# Fitting a nanobody to a HigA antidote protein

We began with a nanobody modelled against an addiction module antidote protein of the HigA family, from Paracoccaceae. The target sequence may represent just one domain.

Target: MLQTLNSPTITEALDPVHPGEVLAEEFLAPKGLSAAALARHIGVPANRVSEIVAGRRAITGDTALRLAAAFGTSAEFWMGLQMRWELAVAARRGVGEVGPL

Starting nanobody: QVQLVESGGGLVQPGGSLRLSCAASGFTVRLNDMYWVRQAPGKGPEWLSHMDFFSGSIKYTDSVKGRFTISRDNAKNTLYLQMNSLKPDDTAVYYCVADRRFLGRPTYWGQGTQVTVSS

A model of the two together, with the target as the first chain:
Amino acid sequence: MLQTLNSPTITEALDPVHPGEVLAEEFLAPKGLSAAALARHIGVPANRVSEIVAGRRAITGDTALRLAAAFGTSAEFWMGLQMRWELAVAARRGVGEVGPL
Amino acid sequence: QVQLVESGGGLVQPGGSLRLSCAASGFTVRLNDMYWVRQAPGKGPEWLSHMDFFSGSIKYTDSVKGRFTISRDNAKNTLYLQMNSLKPDDTAVYYCVADRRFLGRPTYWGQGTQVTVSS
């Protein structure tokens, strides 16, 4: 255990990160790999990967499984990033007044 | 090559302020869990603040809450710790830490910068 933070106070929310930014900056860039090259490797149309990298397309389960295979992650890693993105965007827009039942 | 370089430490009087910087290279600060940790002489490490990549929240330990502020400048790929209302008990070596384990990568520590608060 590297750390323990006692009684943390949430003081601000960070800007959300689209999973495509993680793909581009932490996986593609270090390998010098283009979106097109990745798309060819995982057997999908080139625009699927390029649109994910640009933040215009969601990662689906199919894409998550292919990325997991290519990069040695879990598929859940990619779906978790997508889930966090979608919740963050929805929260910033707000959902109006919804109380508990 | 992953590198974290802290700067901005020094000698300051009680009640004073300092701003620490942590310049990062070889990875993107925005996409990683970032922490500030300090170690006072003869004590174990104290984890002060966490900029949590996955949850999107910023957290502080009680001893610095309200006095210290973690922030970043994504264009400069740099993490900051603004330290206000400094006390002698804040005397320590301060480290920035990048936790990249959820990306399958090791945790990295900077070299540390000394902060000394004395009258």
């Amino acid at each position: 255990m590297l750390q323990t933070l006692n009684s943390p106070t949430i003081t601000e929310a960070l800007d959300p990160v689209h999973p495509g930014e993680v793909l581009a900056e932490e996986f593609l860039a270090p390998k010098g790999l283009s979106a097109a090259a990745l798309a060819r490797h995982i057997g999908v149309p080139a625009n699927r990967v390029s649109e994910i990298v640009a933040g215009r397309r969601a990662i689906t389960g199919d894409t998550a499984l292919r990325l997991a295979a290519a990069f040695g992650t879990s598929a859940e890693f990619w779906m978790g990033l997508q889930m966090r993105w979608e919740l963050a965007v929805a929260a910033r827009r707000g959902v109006g007044e919804v109380g508990p039942l | 090559q992953v590198q974290l370089v802290e700067s901005g430490g020094g000698l300051v009087q009680p009640g004073g302020s300092l701003r620490l910087s942590c310049a990062a290279s070889g990875f993107t600060v925005r996409l990683n869990d970032m922490y500030w940790v300090r170690q006072a002489p003869g004590k174990g490490p104290e984890w002060l603040s966490h900029m949590d990549f996955f949850s999107g929240s910023i957290k502080y330990t009680d001893s610095v809450k309200g006095r210290f502020t973690i922030s970043r400048d994504n264009a400069k790929n740099t993490l900051y710790l603004q330290m206000n209302s400094l006390k002698p008990d804040d005397t320590a070596v301060y480290y920035c830490v990048a936790d990249r384990r959820f990306l399958g990568r090791p945790t990295y520590w900077g070299q540390g910068t000394q902060v000394t608060v004395s009258s």

The structures and binding effects described here, however plausible, were computed and not measured. Numbering is sequential along each chain and follows no antibody scheme.

In the starting design, CDR1 lay against the target's acidic E21, E25 and E26 and the nonpolar V17 and V22 beside them. CDR2 set two phenylalanines against target L81, then ran along the loop containing T11 and L14. CDR3 covered target F27 and F77 and pointed two arginines at E26, while the framework met the target's N-terminal stretch.

## The binding loops and the patch around target V17

The first mutant combined D52R, F53W and R101F. Binder F53 had rested on target V17, V22 and L81, whereas D52 had only grazed L14, and R101 L2. Predicted binding was reduced, and the starting sequence remained the working design. No reliable pose emerged, so crowding by the larger tryptophan was just one possible cause.

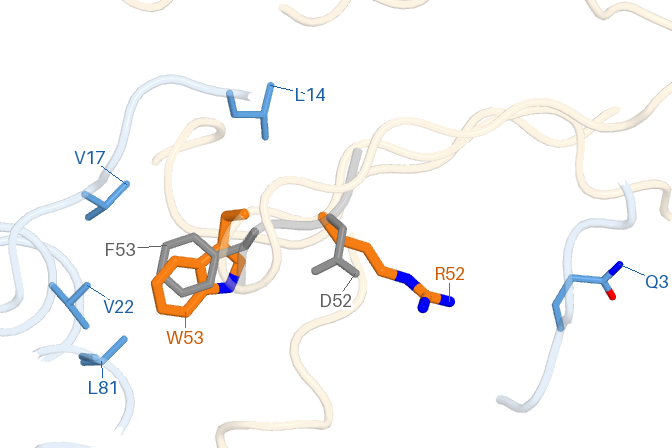
F53W and D52R near target L14, V17, V22 and L81, with old side chains gray, new ones orange and target residues blue. Throughout, dashed lines are the polar contacts of just the one model drawn; a bond that most other predictions lack is treated as absent in the text.

Next came R30M, L31W and L103Y. Binder R30 had formed a salt bridge with target E21, hydrogen-bonded to the P16 backbone and touched V17. L31 had nestled among target V17, E21, V22, E25 and E26, and L103 against E26, F27 and F77. The modelled interaction got far weaker. Without a trustworthy pose, lost charge could not be told apart from added bulk.

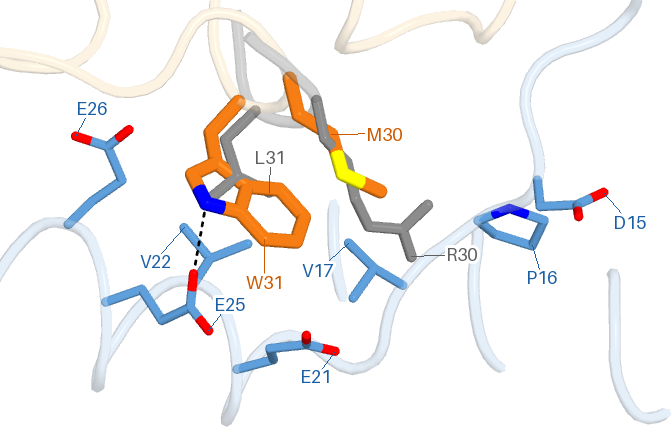
L31W and R30M beside target P16, V17, E21, V22, E25 and E26.

I58L altered a CDR2 residue that lay against target E12 and L14 and shared a backbone hydrogen bond with T11. Predicted binding was essentially unchanged, and the substitution was not kept. Leucine preserved the packing without that hydrogen bond, suggesting that either isomer could cover this spot.

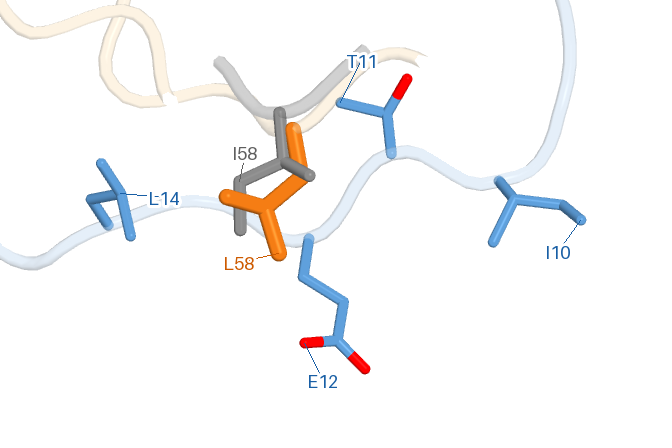
I58L alongside target T11, E12 and L14.

R30F replaced only the arginine that reached target P16, V17 and E21. This mutant was predicted to bind far worse and could not be placed with confidence. A phenyl ring offers neither charge nor hydrogen-bond donors, which probably made it a poor neighbor for E21.

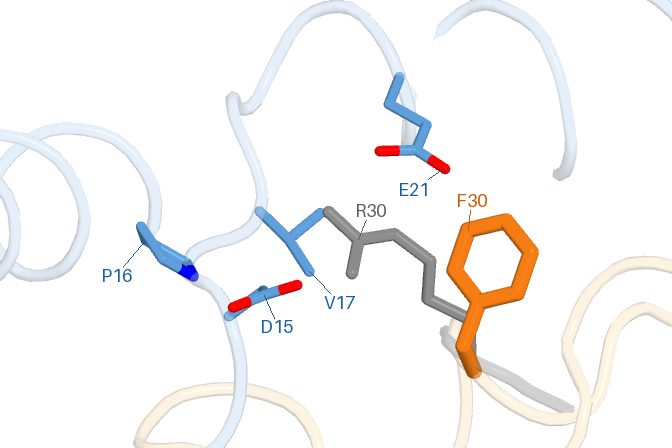
R30F laid onto the earlier design's pose, near target P16, V17 and E21.

## Around target E25 and E26

T28S trimmed a CDR1 threonine that brushed target E25 and E26. The modelled interaction stayed about as strong, so threonine remained. Serine made a hydrogen bond to E25, while binder K65 lost its packing against target T9. A surface hydrogen bond competes with water and may have added little.

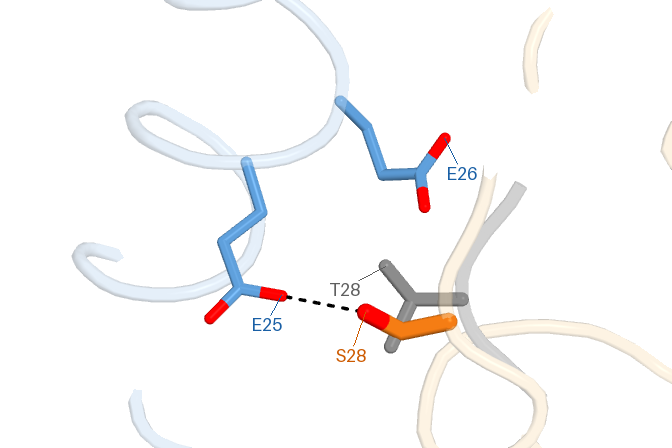
T28S next to target E25 and E26.

In CDR3, R100L exchanged an arginine that formed a salt bridge with target E26. Predicted binding held roughly steady, and the working design kept its arginine. Leucine found no lasting contact, and a few contacts elsewhere slipped, but binder T28 gained hydrogen bonds to E26, perhaps in compensation.

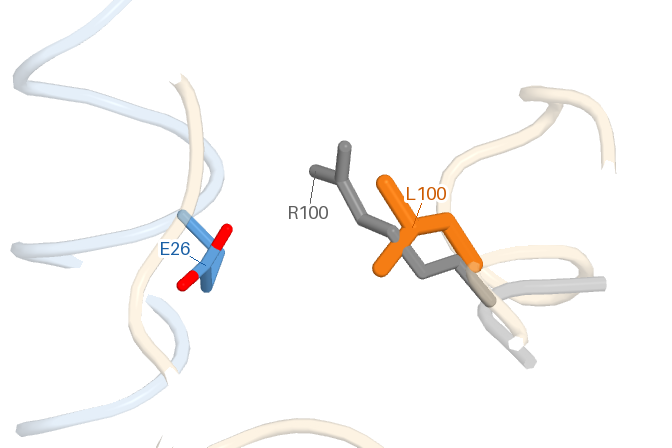
R100L with target E26.

T28I, L31T and I58T arrived together. Binder T28 had skimmed target E25 and E26, L31 had sat between those glutamates and V17 and V22, and I58 had followed T11, E12 and L14. The combination was predicted to bind worse and gave no dependable pose. Making two packing residues smaller and more polar was a plausible cause, though not an isolated one.

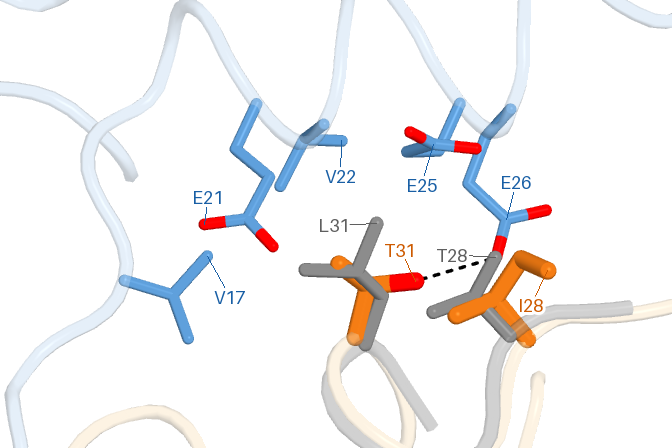
L31T and T28I near target V17, V22, E25 and E26.

L31S changed that same leucine alone, at its site among target V17, V22 and the glutamates. Predicted binding was reduced, with the pose left uncertain. Serine was probably too short and polar to cover the valines and the carbon stems of the glutamates.

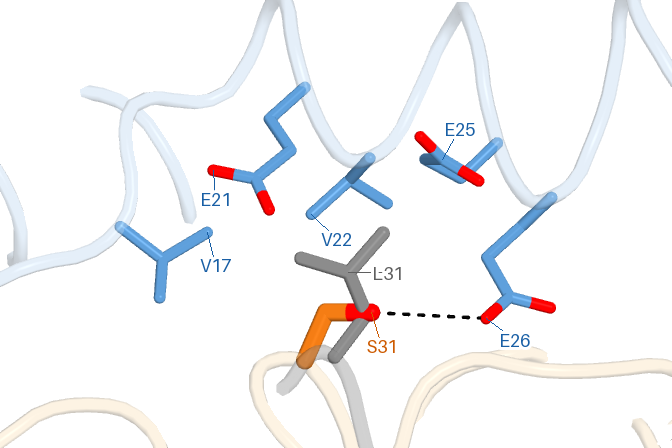
L31S among target V17, E21, V22, E25 and E26.

## CDR2, CDR3 and the target's helices

F53L swapped the ring lying on target V17, V22 and L81 for a branched side chain. It made little difference to predicted binding and was not carried forward. Leucine only just reached V17 and L81, and packing was lost between binder R30 and target E21, and between binder F54 and target R84. The thinner contacts did not explain this tolerance.

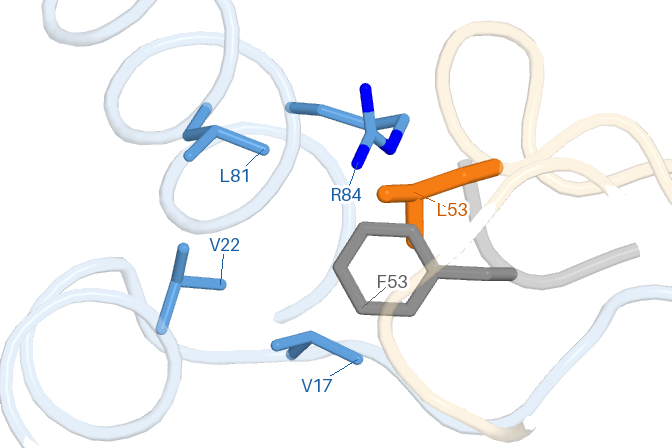
F53L facing target V17, V22, L81 and R84.

R100G removed the side chain that paired with target E26. The modelled interaction got weaker, and no convincing pose was found. Since leucine had been tolerated here, the missing salt bridge seemed an insufficient explanation. Glycine may have left CDR3 too flexible or poorly supported.

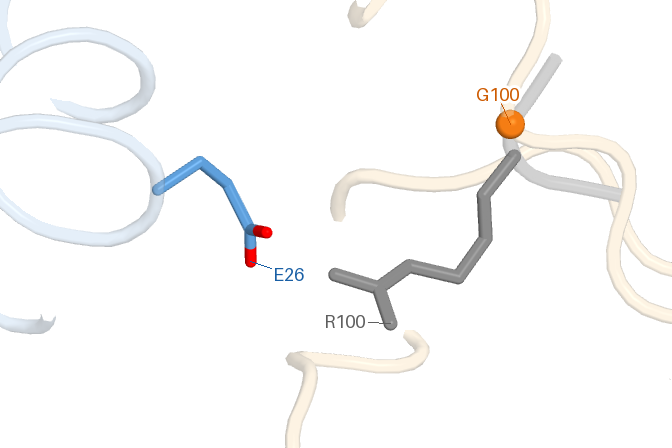
R100G opposite target E26.

F54G, S55E and I58N all fell in CDR2. Binder F54 had leaned on target G80, L81 and R84, S55 had lightly touched R84, and I58 had met T11, E12 and L14. This mutant was predicted to bind worse. Its placement was unresolved, and although losing nonpolar surface may have mattered, no single substitution could be blamed.

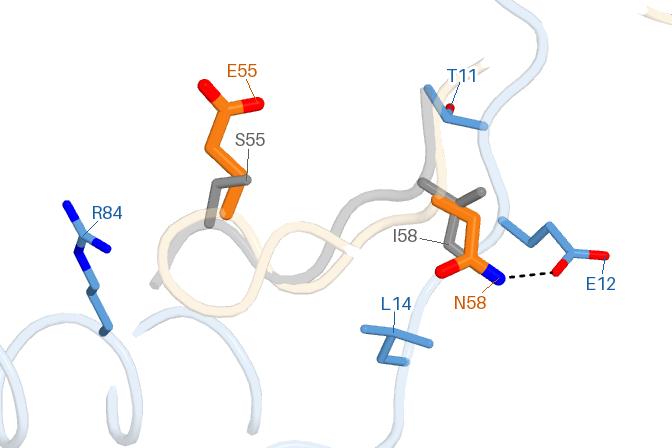
I58N and S55E with target T11, E12, L14 and R84.

F102P put proline into CDR3, where phenylalanine had rested against target F77. Predicted binding improved, and this became the working design. Proline still touched F77, binder F54 now reached it too, and T28 gained hydrogen bonds to target E26. Binder R30 lost its packing and its bond to target P16 but kept the E21 salt bridge. Because proline restricts the backbone, it may have steadied a useful loop shape.

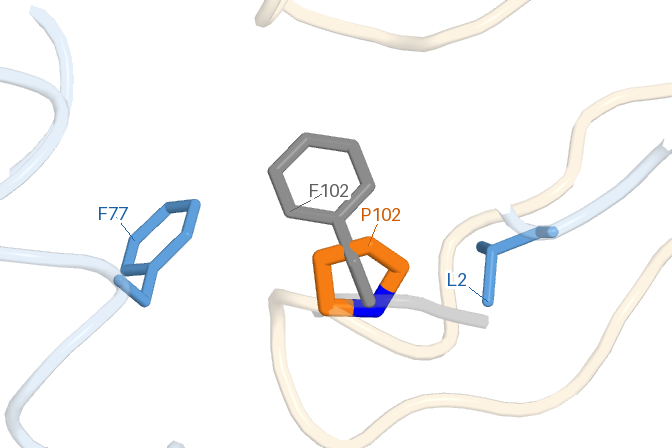
F102P near target L2 and F77.

## The target's L14 loop and the surfaces around it

G56P replaced a CDR2 glycine whose backbone hydrogen-bonded to that of target L14. The mutant was predicted to bind about as well as the working design and was set aside. Proline, which has no backbone NH, lost that bond and met target R84 instead. The pose shifted and contacts with target Q3 and E12 disappeared, so gains and losses may have cancelled.

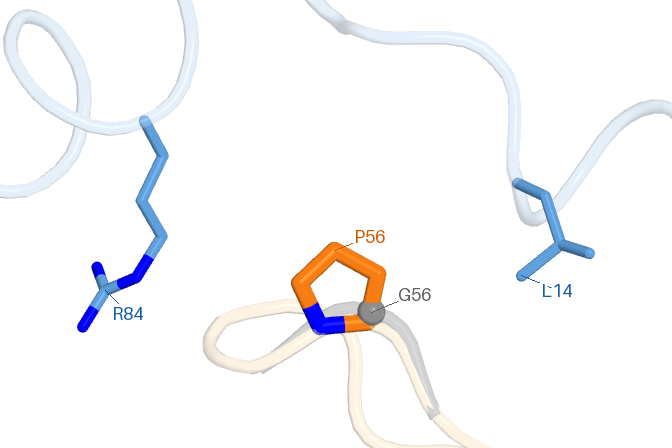
G56P near target L14 and R84, with the old binder laid onto the new pose.

Back in CDR1, L31R introduced a charge where leucine touched target V17, V22, E25 and E26. Predicted binding was sharply reduced, and no credible pose remained. Taken with the serine result, this suggested that the position needed nonpolar packing despite its acidic surroundings.

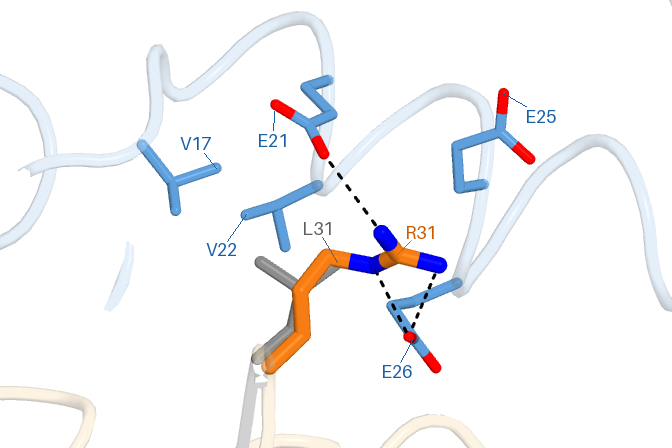
L31R amid target V17, V22, E25 and E26.

Another mutant joined T28R and R30V with the reversion P102F. Binder T28 had been hydrogen-bonded to target E26, R30 paired with E21, and P102 seated on F77. The modelled interaction became much weaker, without a pose firm enough to interpret. Earlier single substitutions made the losses of R30 and P102 likely contributors, while the effect of T28R stayed unknown.

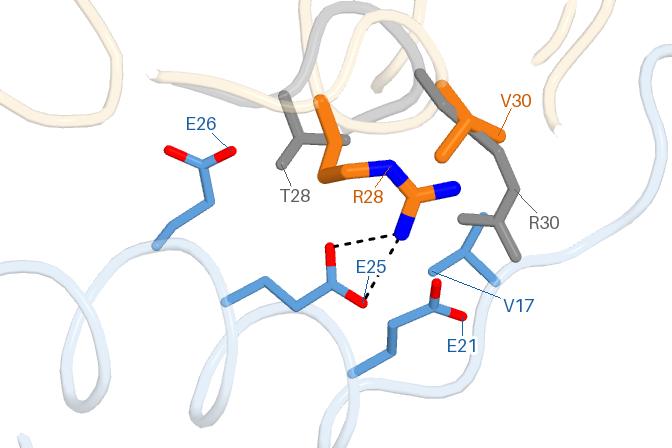
T28R and R30V beside target E21, E25 and E26.

S55F enlarged a CDR2 serine that had only fleeting contact with target R84. Predicted binding scarcely moved, so serine stayed. The ring likewise only grazed R84, and binder F54 traded target F77 for G80 and R84. The extra bulk apparently found little to cover.

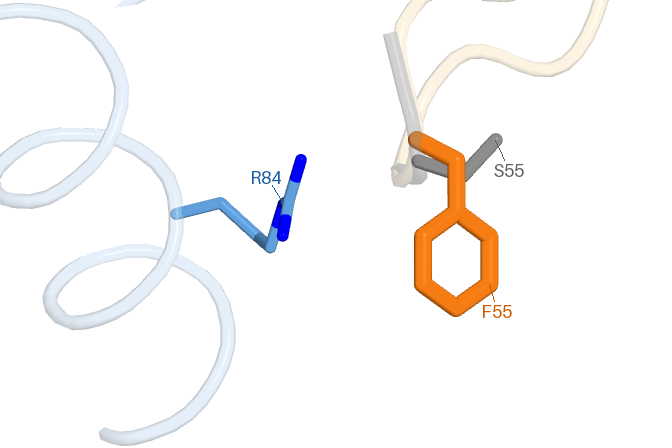
S55F next to target R84.

G56N returned to the glycine bonded to the backbone of target L14. This mutant was predicted to bind better and became the working design. Asparagine kept the backbone bond and added packing on L14, although binder K59 lost touch with target T9. Unlike proline, it supplied a side chain without sacrificing that bond, which probably helped.

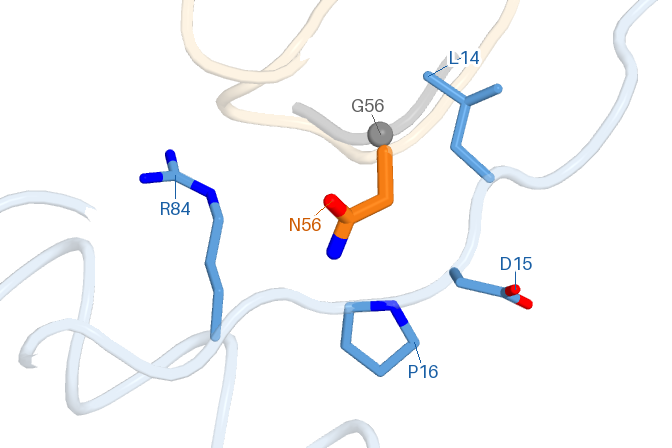
G56N near target L14, P16 and R84.

N56Y then placed an aromatic ring where asparagine had bonded to and lain against target L14. The modelled interaction got stronger, and tyrosine was carried forward. With the backbone bond intact, it packed against target L14, P16, R84 and A88 and hydrogen-bonded to the V17 backbone. Tyrosine seemed suited to the space between loop and helix, offering a broad ring with a polar tip.

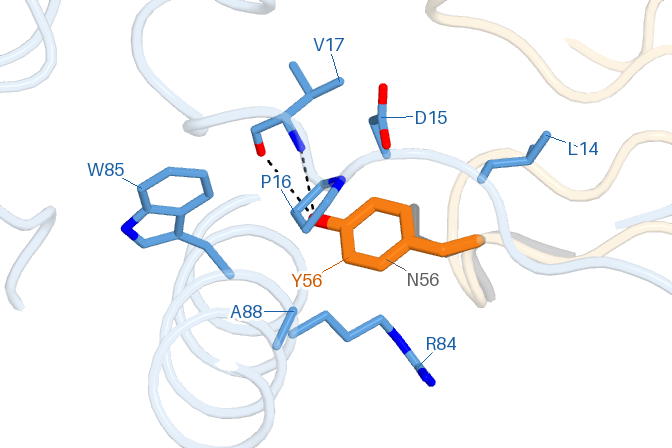
N56Y among target L14, P16, V17, R84 and A88.

I58L, G104S and R105F were made together. Binder I58 had packed against target E12 and L14, with backbone bonds to T11 and E12. G104 had hardly reached target G72, and R105 had hydrogen-bonded to the E26 backbone. Predicted binding improved, and all three were kept.

Binder L58 retained only the L14 contact, F105 had no consistent partner, and S104 hydrogen-bonded to the backbone of target F71 while touching T73. Serine's new contacts were a tempting explanation, since I58L had been neutral earlier, but no mutant isolated their contribution.

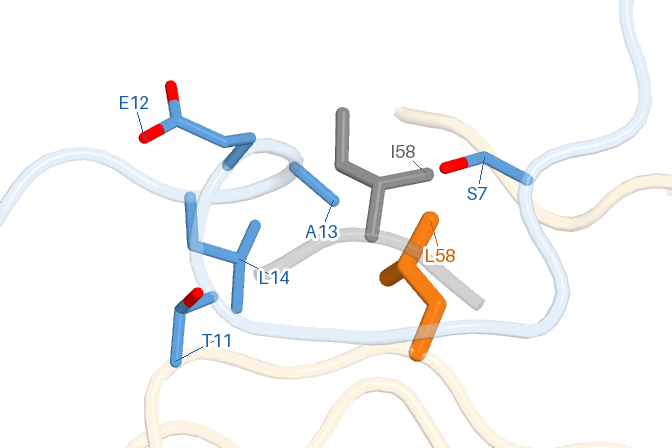
I58L beside target T11, E12, A13 and L14.

## The whole interface

The best design overall carried G56Y, I58L, F102P, G104S and R105F. It was predicted to bind far better than the start, with a confidently modelled interface.

Final nanobody: QVQLVESGGGLVQPGGSLRLSCAASGFTVRLNDMYWVRQAPGKGPEWLSHMDFFSYSLKYTDSVKGRFTISRDNAKNTLYLQMNSLKPDDTAVYYCVADRRPLSFPTYWGQGTQVTVSS

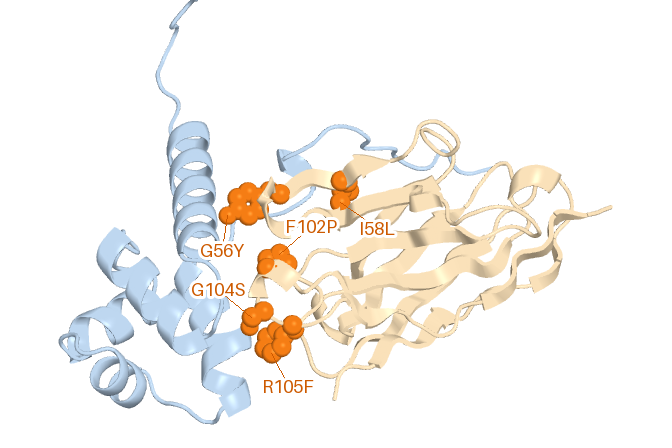
The final complex, with the target pale blue, the binder pale orange and side chains that differ from the start as orange spheres.

So what did this target want? In CDR1, the predictions favored a positive charge at binder position 30, facing target E21 and E25, and a leucine at 31 to cover V17 and V22. Binder T28, N32 and R100 supplied polar partners for target E26, although the charge at 100 was dispensable.

In CDR2, they favored tyrosine at 56, reaching from the target's L14 loop to R84 and A88. Nonpolar residues at 53, 54 and 58 covered target L81, L14 and their neighbors, with leucine tolerated at both 53 and 58. In CDR3, proline was preferred at 102, joining L103 on target F77, while serine at 104 was favored only as part of a combination.

The predictions argued against phenylalanine at 30, serine or arginine at 31, and glycine at 100. The neighbors at 30 and 31 gave the clearest lesson: on the same acidic helix, arginine was favored where it could pair with a glutamate, and leucine where there were valines to cover.